The target was a NUDIX hydrolase from Actinomycetes, possibly a single domain of it. The site was a largely helical surface rich in charged side chains, and the binder was an antibody Fv.

Target sequence: MMILIAGPYRSGTGDDPELMAANLARLEEAAWPIFQAGHVPMIGEWVALPVLRGAGPERADEIFYPTARRLLQHCDAVLRLPGESTGADQDVKIAQERGIPVYYDLAEIPA

Starting Fv: VH: DVQLQESGPSLVKPSQTLSLTCSVTGDSISLGEWSWIRKFPGNRLEYMGYVADNGNTIYNPSLKSRISITRDTSKNQYYLDLNSVTTEDTATYYCANEFGEYWGQGTLVTVSA VL: DIVLTQSPATLSVTPGNSVSLSCRASQSVRSVLHWYQQKSHESPRLLIKFASRRASGIPSRFSGSGSGTDFTLSINSVETEDFGMYFCQQDLFLPSTFGGGTKLEIK

Computed backbone of the complex, before any changes:
């Protein structure tokens, strides 16, 4: 499966680069266990950040939300990590509408 | 030039299925998101749902039990089926692409006994 | 569902004057808000995407501003072709929702 790791990136950071980098690192901590379970980990920011660097920081919403929505259509499941995030909450709602699994813990992901 | 055009019946009886076709020229429905939106009498717009580039669908939860959006990429067409219609489904139905850059002309569908 | 409240419901203006149309969201939609124009017997036309980005081919007299819950569409020097309905749409929360519209009419 391709599994989207959904969680906070900009939420709660005031757009502080160090806090956002810490949030991304927390998302990335799930990547290795997902790979070990035989799946492909995906984080929307891995795809969106290079696009944002080309477009400029004022276009963050224009890049992040469409990128996440387009990417999720190609994912097979979502892992929702803890923390407040509007984007991650929308990812979960979209996954539920598609009828694909939403996991809240790495232990729930089948091997 | 991208063009969208709705087609289908203008009159549907209550309890029947409303079925519409959107024909797309100038772009491939295999790319991007392709939507259905309706406008009720009194100028209220409702987003109904979309089909994505891989055929996956997202529906307005208020319609989920009744709506189906499908496509035929070989004809470059996508479709709306709305089951169990009532007079409250009387509206002008539009097809549109992602972000509404292109809209069909709209087709009025009246649900009447 | 996110409620978008547009005001005023009707705005009467003499051509050449400038106007501002308001759209208020029931909770923050950040910048994921779009503006459409619909004239009588026509399909909606995208004017502004992501609160402030003018769509291709839209005259510079149209501009959008705002973020969060409060958004404004501005039309500088209204032309006779600008009369019709104006709608806002949020596309952050499922389902996407539209405002009730503002009718721009000749004074």
């Amino acid at each position: 499966m391709m599994i989207l790791i959904a969680g906070p990136y900009r939420s709660g950071t005031g757009d502080d680069p160090e806090l956002m980098a810490a949030n991304l690192a927390r998302l990335e901590e799930a990547a290795w266990p997902i790979f070990q379970a035989g799946h492909v980990p995906m984080i929307g920011e891995w795809v969106a950040l290079p696009v944002l660097r080309g477009a400029g920081p004022e276009r963050a919403d224009e890049i992040f939300y469409p990128t996440a929505r387009r990417l999720l259509q190609h994912c097979d499941a979502v892992l929702r990590l803890p923390g407040e995030s509007t984007g991650a909450d929308q990812d979960v709602k979209i996954a539920q509408e598609r009828g694909i699994p939403v996991y809240y813990d790495l232990a729930e992901i089948p091997a | 030039d991208v063009q969208l055009q709705e087609s289908g019946p203008s009159l549907v009886k209550p309890s029947q299925t409303l079925s519409l076709t959107c024909s797309v020229t100038g772009d491939s429905i295999s790319l991007g998101e392709w939507s259905w939106i309706r406008k009720f009498p009194g100028n209220r717009l409702e987003y109904m749902g979309y089909v994505a580039d891989n055929g996956n669908t997202i529906y307005n939860p208020s319609l989920k039990s009744r709506i189906s959006i499908t496509r035929d990429t070989s004809k470059n067409q996508y479709y709306l089926d709305l089951n169990s219609v009532t007079t409250e489904d009387t509206a002008t139905y539009y097809c549109a692409n992602e972000f509404g850059e292109y809209w069909g002309q709209g087709t009025l569908v009246t649900v009447s006994a | 569902d996110i409620v978008l409240t547009q005001s005023p419901a009707t705005l009467s203006v003499t051509p050449g004057n400038s106007v501002s149309l308001s759209c208020r969201a029931s909770q923050s939609v950040r910048s994921v808000l779009h503006w459409y124009q619909q004239k009588s017997h026509e399909s909606p036309r995208l004017l502004i995407k992501f609160a402030s980005r003018r769509a291709s081919g839209i005259p510079s007299r149209f501009s959008g501003s705002g973020s969060g819950t409060d958004f404004t569409l501005s039309i500088n020097s209204v032309e006779t072709e600008d009369f019709g309905m104006y709608f806002c749409q949020q596309d952050l929360f499922l389902p996407s929702t539209f405002g009730g519209g503002t009718k721009l009419e000749i004074k």

Numbering runs sequentially along each chain. Antibody residues carry HC or LC, for heavy or light chain, and unprefixed residues are the target's. Every structure and every effect here came from comparing predictions, with nothing measured. Each mutant was built on the incumbent, the best design up to that point.

## Mutant 1: CDR-H2 and CDR-L2

We begin with N to T at HC position 54, I to V at HC position 58 and F to G at LC position 50. Benchmarked against the incumbent, this mutant ranked far lower for predicted binding. HC N54 had hydrogen-bonded to the Q73 backbone, HC I58 had rested against I94, E97 and R98, and LC F50 had covered D61, E62 and P66. No reliable pose emerged, so the blame could not be divided.

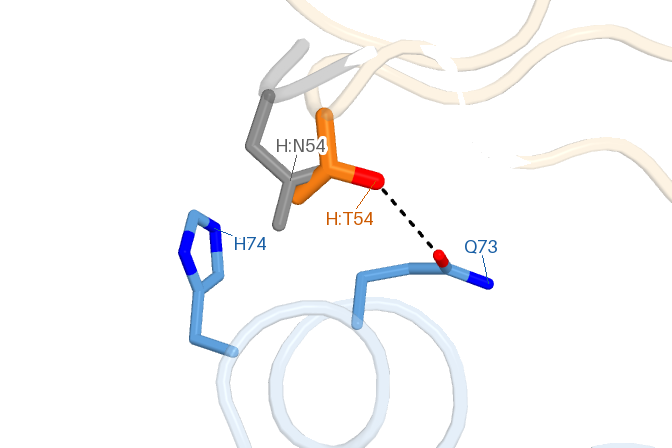
N to T at HC position 54 near Q73 and H74, with the old side chain gray, the new orange and target residues blue. In every panel, a dashed line is a polar contact in that particular model; the text counts only contacts that most of the models share.

## Mutant 2: The two phenylalanines

Next came F to K at HC position 99 and F to P at LC position 50. Predicted binding was far worse than the incumbent's. Both rings had leaned on P66, and aromatic faces suit proline well. Removing them together may have stripped that patch of its cover, though the complex was too uncertain to show it.

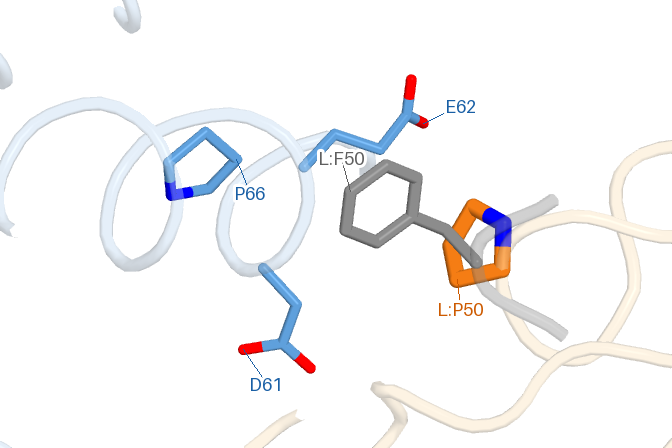
F to P at LC position 50, with target D61, E62 and P66.

## Mutant 3: LC position 50

With F to K at LC position 50 alone, the Fv was predicted to bind far less avidly. Lysine might seem a natural partner for D61 and E62, yet no dependable pose formed. The ring's broad contact with those residues and P66 apparently mattered more than complementary charge.

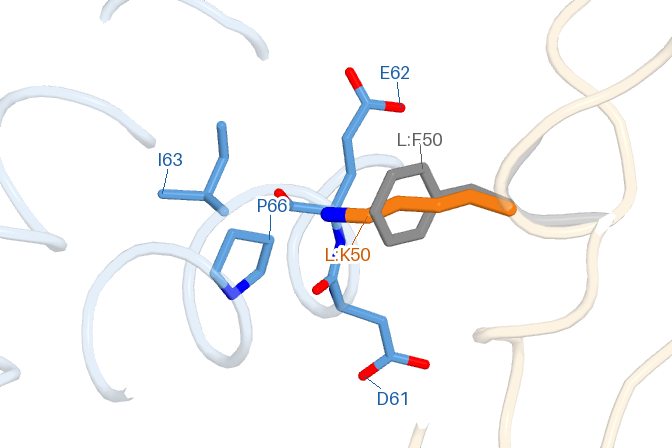
F to K at LC position 50, overlaid on the earlier pose with target D61, E62, I63 and P66.

## Mutant 4: CDR-L1 and CDR-L3

Adding R to Q at LC position 30 and L to F at LC position 94 was expected to weaken binding. LC R30 had formed a salt bridge with D61 and a hydrogen bond with Y65, while LC L94 had touched E97. Glutamine cannot keep a salt bridge, but the uncertain pose left either substitution suspect.

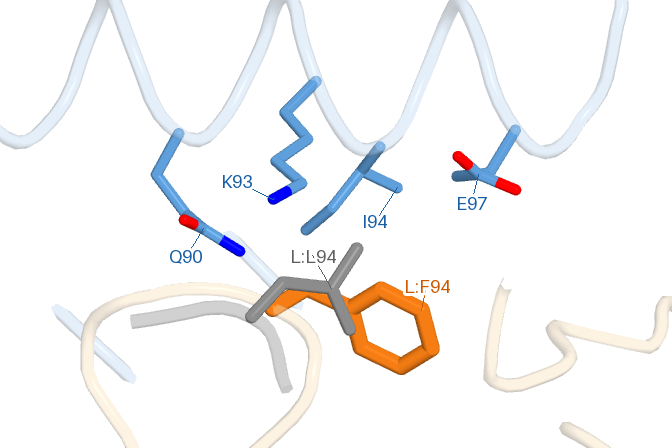
L to F at LC position 94, with target Q90, K93, I94 and E97.

## Mutant 5: CDR-H1 and CDR-L1

Here E to D at HC position 33 joined S to Y at LC position 31. The pair ranked far below the incumbent for predicted binding and could not be placed reliably. The shorter acid may have missed the salt bridge to R69, or tyrosine may have crowded D61, which the serine had held through a backbone hydrogen bond.

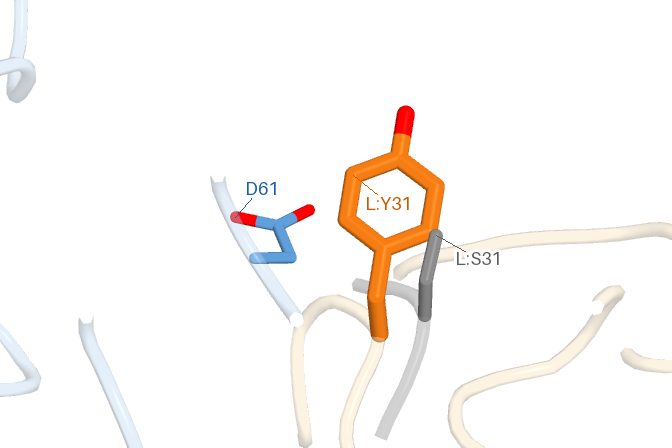
S to Y at LC position 31, with target D61.

## Mutant 6: LC position 94

Predicted binding after L to G at LC position 94 was better, and this mutant became the incumbent. Leucine had touched E97 and hydrogen-bonded through its backbone to Q90, whereas glycine only grazed K93 and E97.

The gains lay next door. The backbones of LC D91 and LC L92 now bonded to R69 and Q90 respectively, and LC F93 reached D89, although HC K64 no longer nestled against E97. Glycine probably freed the loop to settle more favorably.

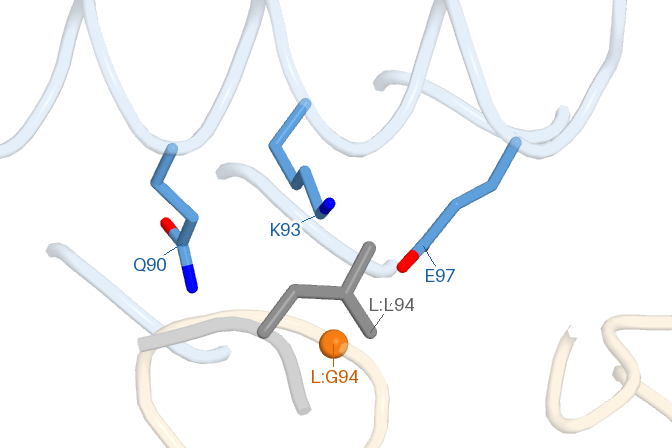
L to G at LC position 94, with target Q90, K93 and E97.

## Mutant 7: LC position 94 again

With G to Q at LC position 94, the Fv was predicted to bind far less avidly. Glutamine offered hydrogen-bonding groups near K93 and E97, but no credible complex formed. That fitted the idea that the loop benefited from glycine's conformational freedom.

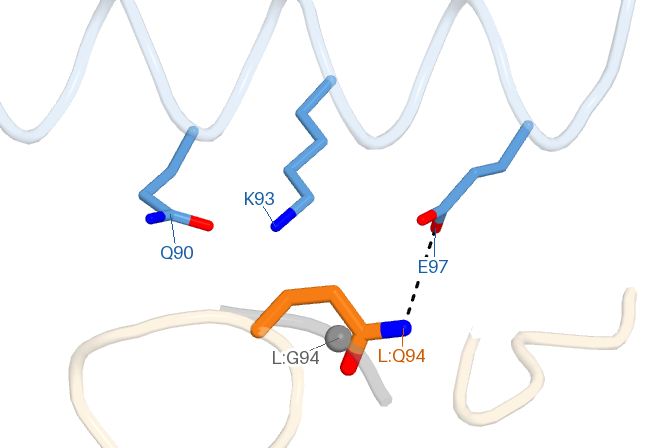
G to Q at LC position 94, with target Q90, K93 and E97.

## Mutant 8: Two CDR-L3 positions

Adding L to V at LC position 92 and G to Y at LC position 94 was expected to make binding weaker. Tyrosine did find room, touching I94 and bonding through its backbone to Q90. However, valine only skimmed Y65 and Q90, where leucine had sat firmly. The LC D91 backbone bond to R69 and the LC F93 contact with D89 also vanished, and gains elsewhere apparently could not compensate.

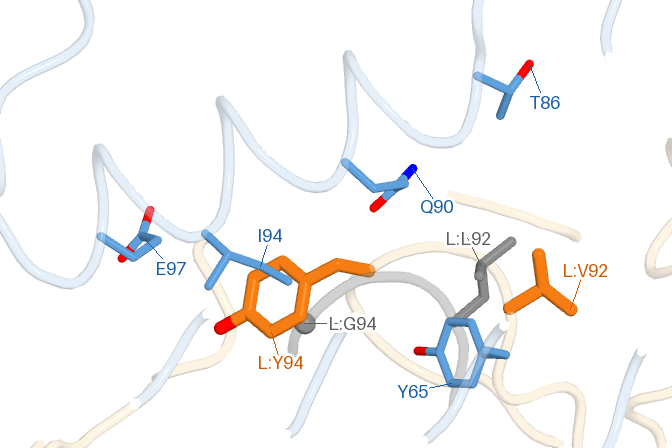
L to V at LC position 92 and G to Y at LC position 94, with target Y65, T86, Q90, I94 and E97.

## Mutant 9: CDR-H1 and CDR-H2

This mutant combined G to Y at HC position 32, E to L at HC position 33 and N to P at HC position 54. It ranked higher for predicted binding and became the incumbent.

Tyrosine lay against R70, where glycine had made no lasting contact. Leucine kept touching R69 without the salt bridge, while HC E98 gained one to that arginine. Proline traded a hydrogen bond for close contact with Q73 and H74, and HC N56 added a bond to Q73 and contact with R98. Arginine's flat head and long stem can suit aromatic and aliphatic partners, though no substitution could be credited individually.

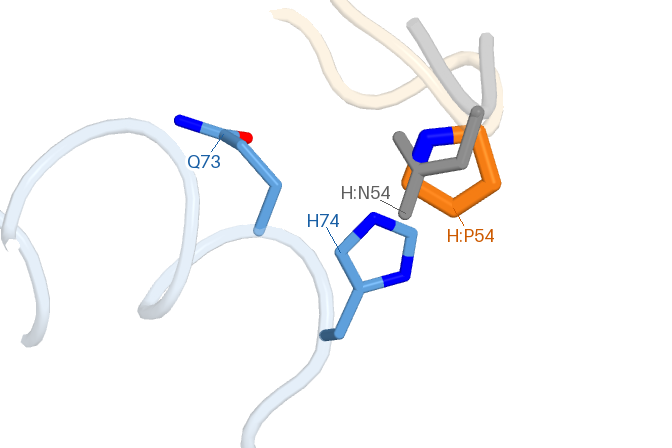
N to P at HC position 54, with target Q73 and H74.

## Mutant 10: CDR-H2 and CDR-L3

After N to T at HC position 56 and D to Y at LC position 91, predicted binding was far worse than the incumbent's. HC N56 had hydrogen-bonded to Q73, and LC D91 had paired with R69. The pose became unreliable, perhaps because threonine lacked the reach, tyrosine lacked the charge, or both.

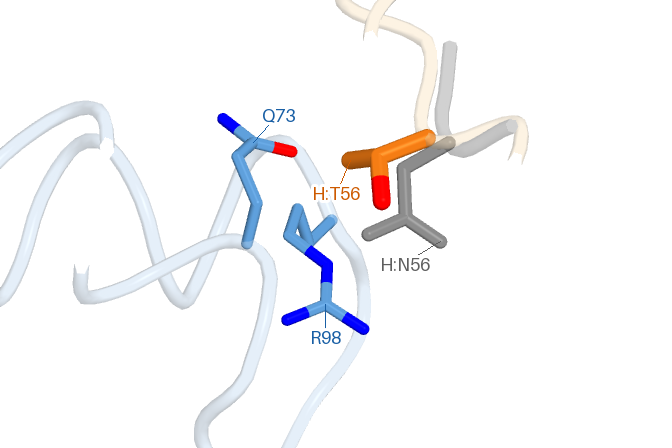
N to T at HC position 56, overlaid on the earlier pose with target Q73 and R98.

## Mutant 11: HC position 50

With Y to F at HC position 50, the Fv was predicted to bind far less avidly. Only a hydroxyl was removed, but its hydrogen bond to Q73 went too, leaving the ring scarcely in contact. HC Y32 also lost R70, and HC N56 lost R98 and a bond to Q73. The hydroxyl seemed to hold the neighboring contacts in register.

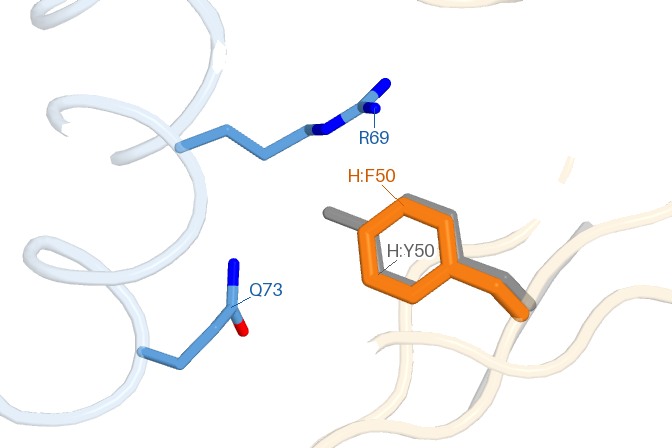
Y to F at HC position 50, with target R69 and Q73.

## Mutant 12: CDR-H3 and CDR-L3

Adding E to D at HC position 98 and G to A at LC position 94 was expected to weaken binding greatly. HC E98 had bridged R69 and R70, and in this incumbent the LC G94 backbone had bonded to K93. A shorter acid or a stiffer loop could explain the result, but no trustworthy pose separated the two.

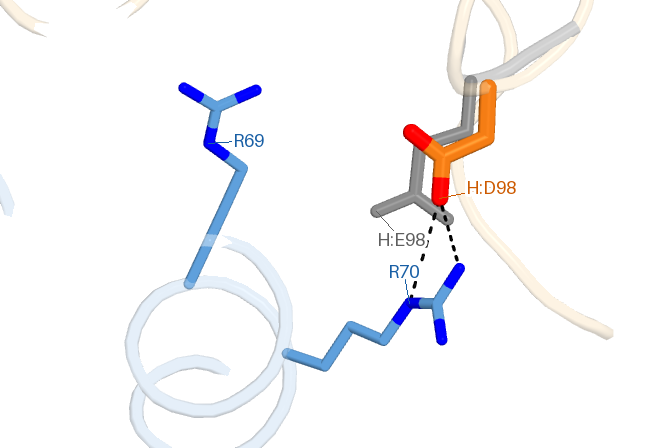
E to D at HC position 98, with target R69 and R70.

## Mutant 13: HC positions 32 and 56

Then came Y to M at HC position 32 and N to Y at HC position 56. Against the incumbent, they ranked far lower for predicted binding. The first removed the ring beside R70, and the second removed the compact amide beside Q73 and R98. With the binding mode unresolved, either could have been responsible.

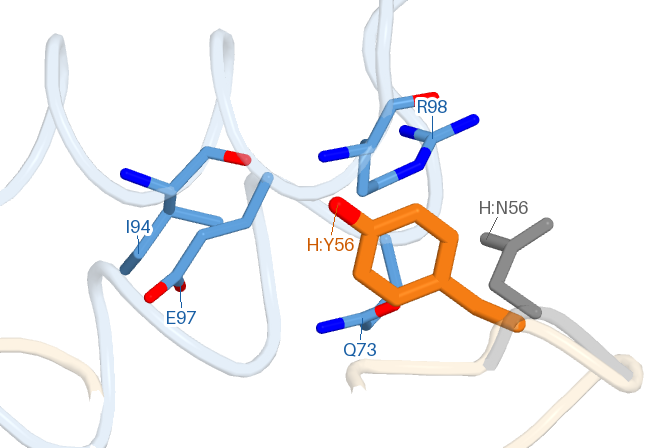
N to Y at HC position 56, overlaid on the earlier pose with target Q73, I94, E97 and R98.

## Mutant 14: CDR-L2 and CDR-L3

Predicted binding after R to F at LC position 53 and L to I at LC position 92 was better, and both were carried forward. The arginine had paired with E62 but sat close to the like-charged R59. Phenylalanine lay against E58 and R59, while framework LC K49 took over the E62 salt bridge. Isoleucine kept the Y65 contact and the backbone bond to Q90. Easing repulsion plausibly helped, although LC K49 was also near R59 and neither substitution was tested alone.

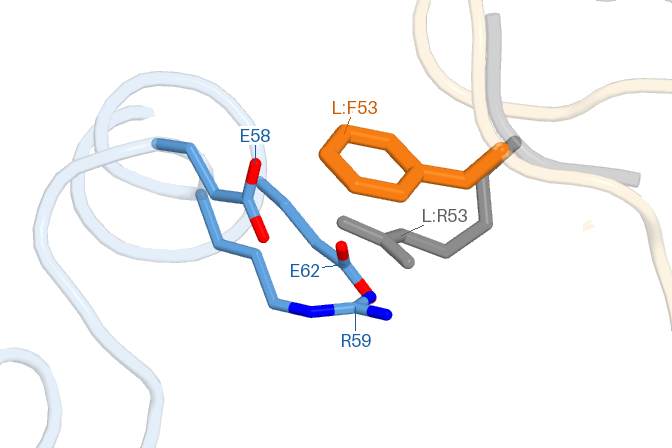
R to F at LC position 53, with target E58, R59 and E62.

## Mutant 15: HC position 50 again

With Y to D at HC position 50, the Fv was predicted to bind far less avidly than the new incumbent. Aspartate lost the Q73 hydrogen bond and merely brushed R69. HC N56 also lost a bond to Q73, and HC E98 its bridge to R69. Taken with the phenylalanine result, this suggested a need for both tyrosine's reach and its hydroxyl.

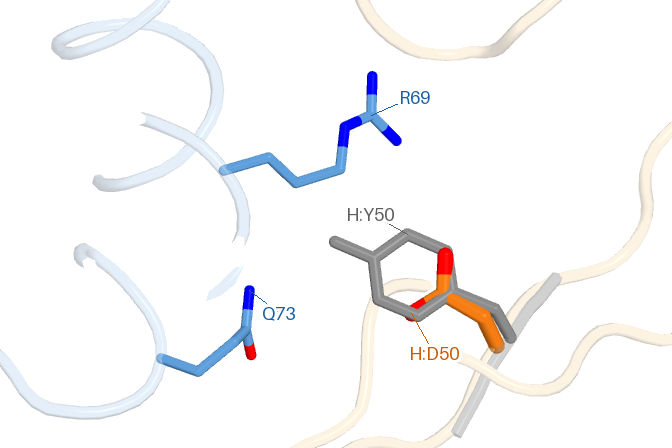
Y to D at HC position 50, with target R69 and Q73.

## Mutant 16: Both CDR3 loops

Adding F to I at HC position 99, I to T at LC position 92 and G to R at LC position 94 was expected to make binding much weaker. Together they removed a ring from P66, put a polar group beside Y65 and replaced the flexible glycine. No convincing pose formed to show which mattered.

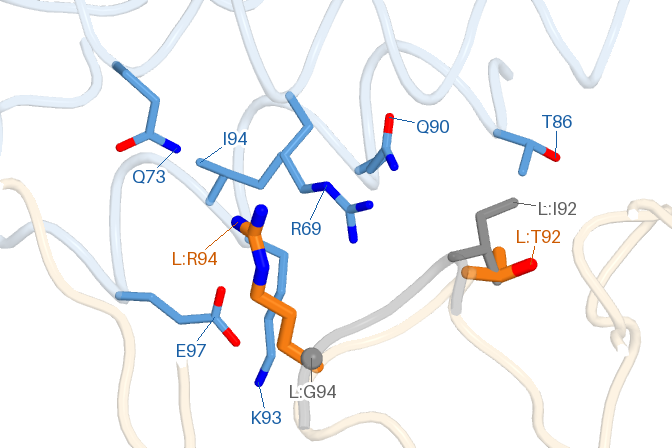
G to R at LC position 94 and I to T at LC position 92, overlaid on the earlier pose with target R69, Q73, T86, Q90, K93, I94 and E97.

## Mutant 17: Across three loops

This mutant carried E to Y at HC position 98, V to F at LC position 32 and F to R at LC position 50. It ranked far below the incumbent for predicted binding, and its placement was uncertain. It gave up the acid between R69 and R70, added bulk beside Y65 and again put a positive charge in place of the ring over P66. Any of these might have hurt.

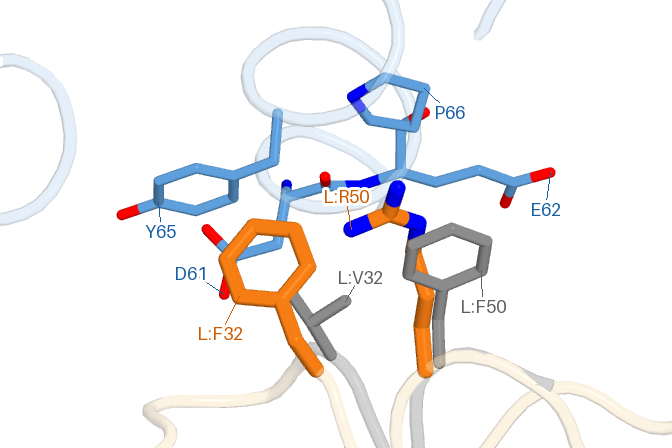
F to R at LC position 50 and V to F at LC position 32, overlaid on the earlier pose with target D61, E62, Y65 and P66.

## Mutant 18: CDR-H2 and CDR-H3

After N to G at HC position 56, E to M at HC position 98 and F to M at HC position 99, predicted binding was far worse. The amide at Q73, the acid at R69 and R70, and a ring at P66 disappeared together. Flexible methionines presumably made poor stand-ins, but no firm pose confirmed it.

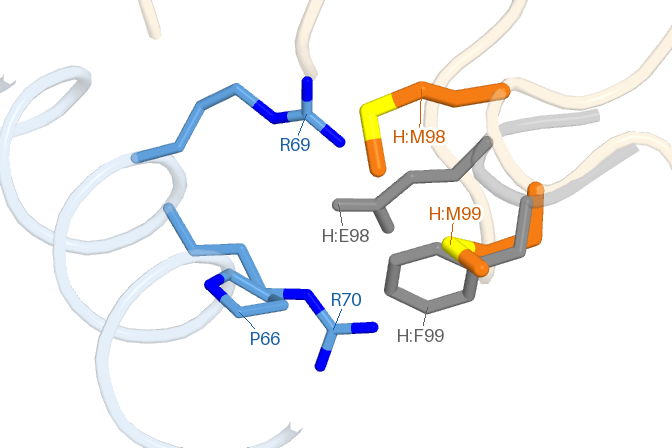
E to M at HC position 98 and F to M at HC position 99, overlaid on the earlier pose with target P66, R69 and R70.

## The design and its target

The best design overall was mutant 14, which carried HC Y32, HC L33, HC P54, LC F53, LC I92 and LC G94. Its interface was modelled with confidence, and its predicted binding was far better than the starting Fv's.

Final Fv: VH: DVQLQESGPSLVKPSQTLSLTCSVTGDSISLYLWSWIRKFPGNRLEYMGYVADPGNTIYNPSLKSRISITRDTSKNQYYLDLNSVTTEDTATYYCANEFGEYWGQGTLVTVSA VL: DIVLTQSPATLSVTPGNSVSLSCRASQSVRSVLHWYQQKSHESPRLLIKFASFRASGIPSRFSGSGSGTDFTLSINSVETEDFGMYFCQQDIFGPSTFGGGTKLEIK

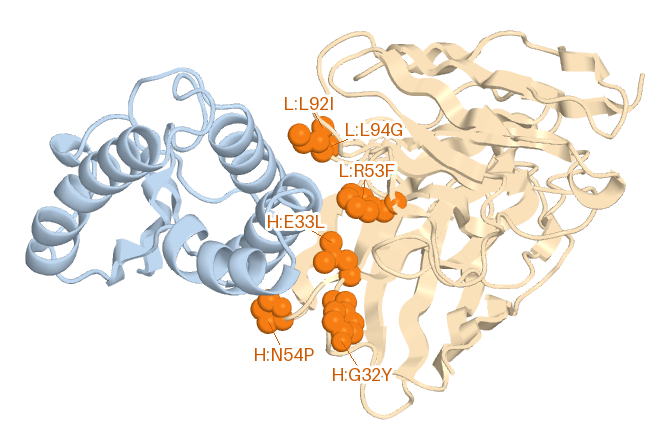
The whole final complex, with the target pale blue, the binder pale orange and side chains that differ from the start as orange spheres.

So what did this target want? The clearest evidence came from single substitutions. The predictions favored tyrosine at HC position 50 to hydrogen-bond with Q73, phenylalanine at LC position 50 to cover D61, E62 and P66, and glycine at LC position 94, apparently to let its loop settle.

With less certainty, since these changed only in groups, they favored keeping HC E98 and LC D91 as acids facing the R69 and R70 patch, LC R30 against D61, the HC N56 amide at Q73 and the HC F99 ring on P66. Around those anchors they favored aromatic or nonpolar surface: HC Y32 and HC L33 along the arginines, HC P54 by H74, LC F53 by R59 and LC I92 by Y65.

What they discouraged was losing the hydroxyl at HC position 50, restoring a side chain at LC position 94, and trading a well-seated ring for a charge simply because an opposite charge lay nearby.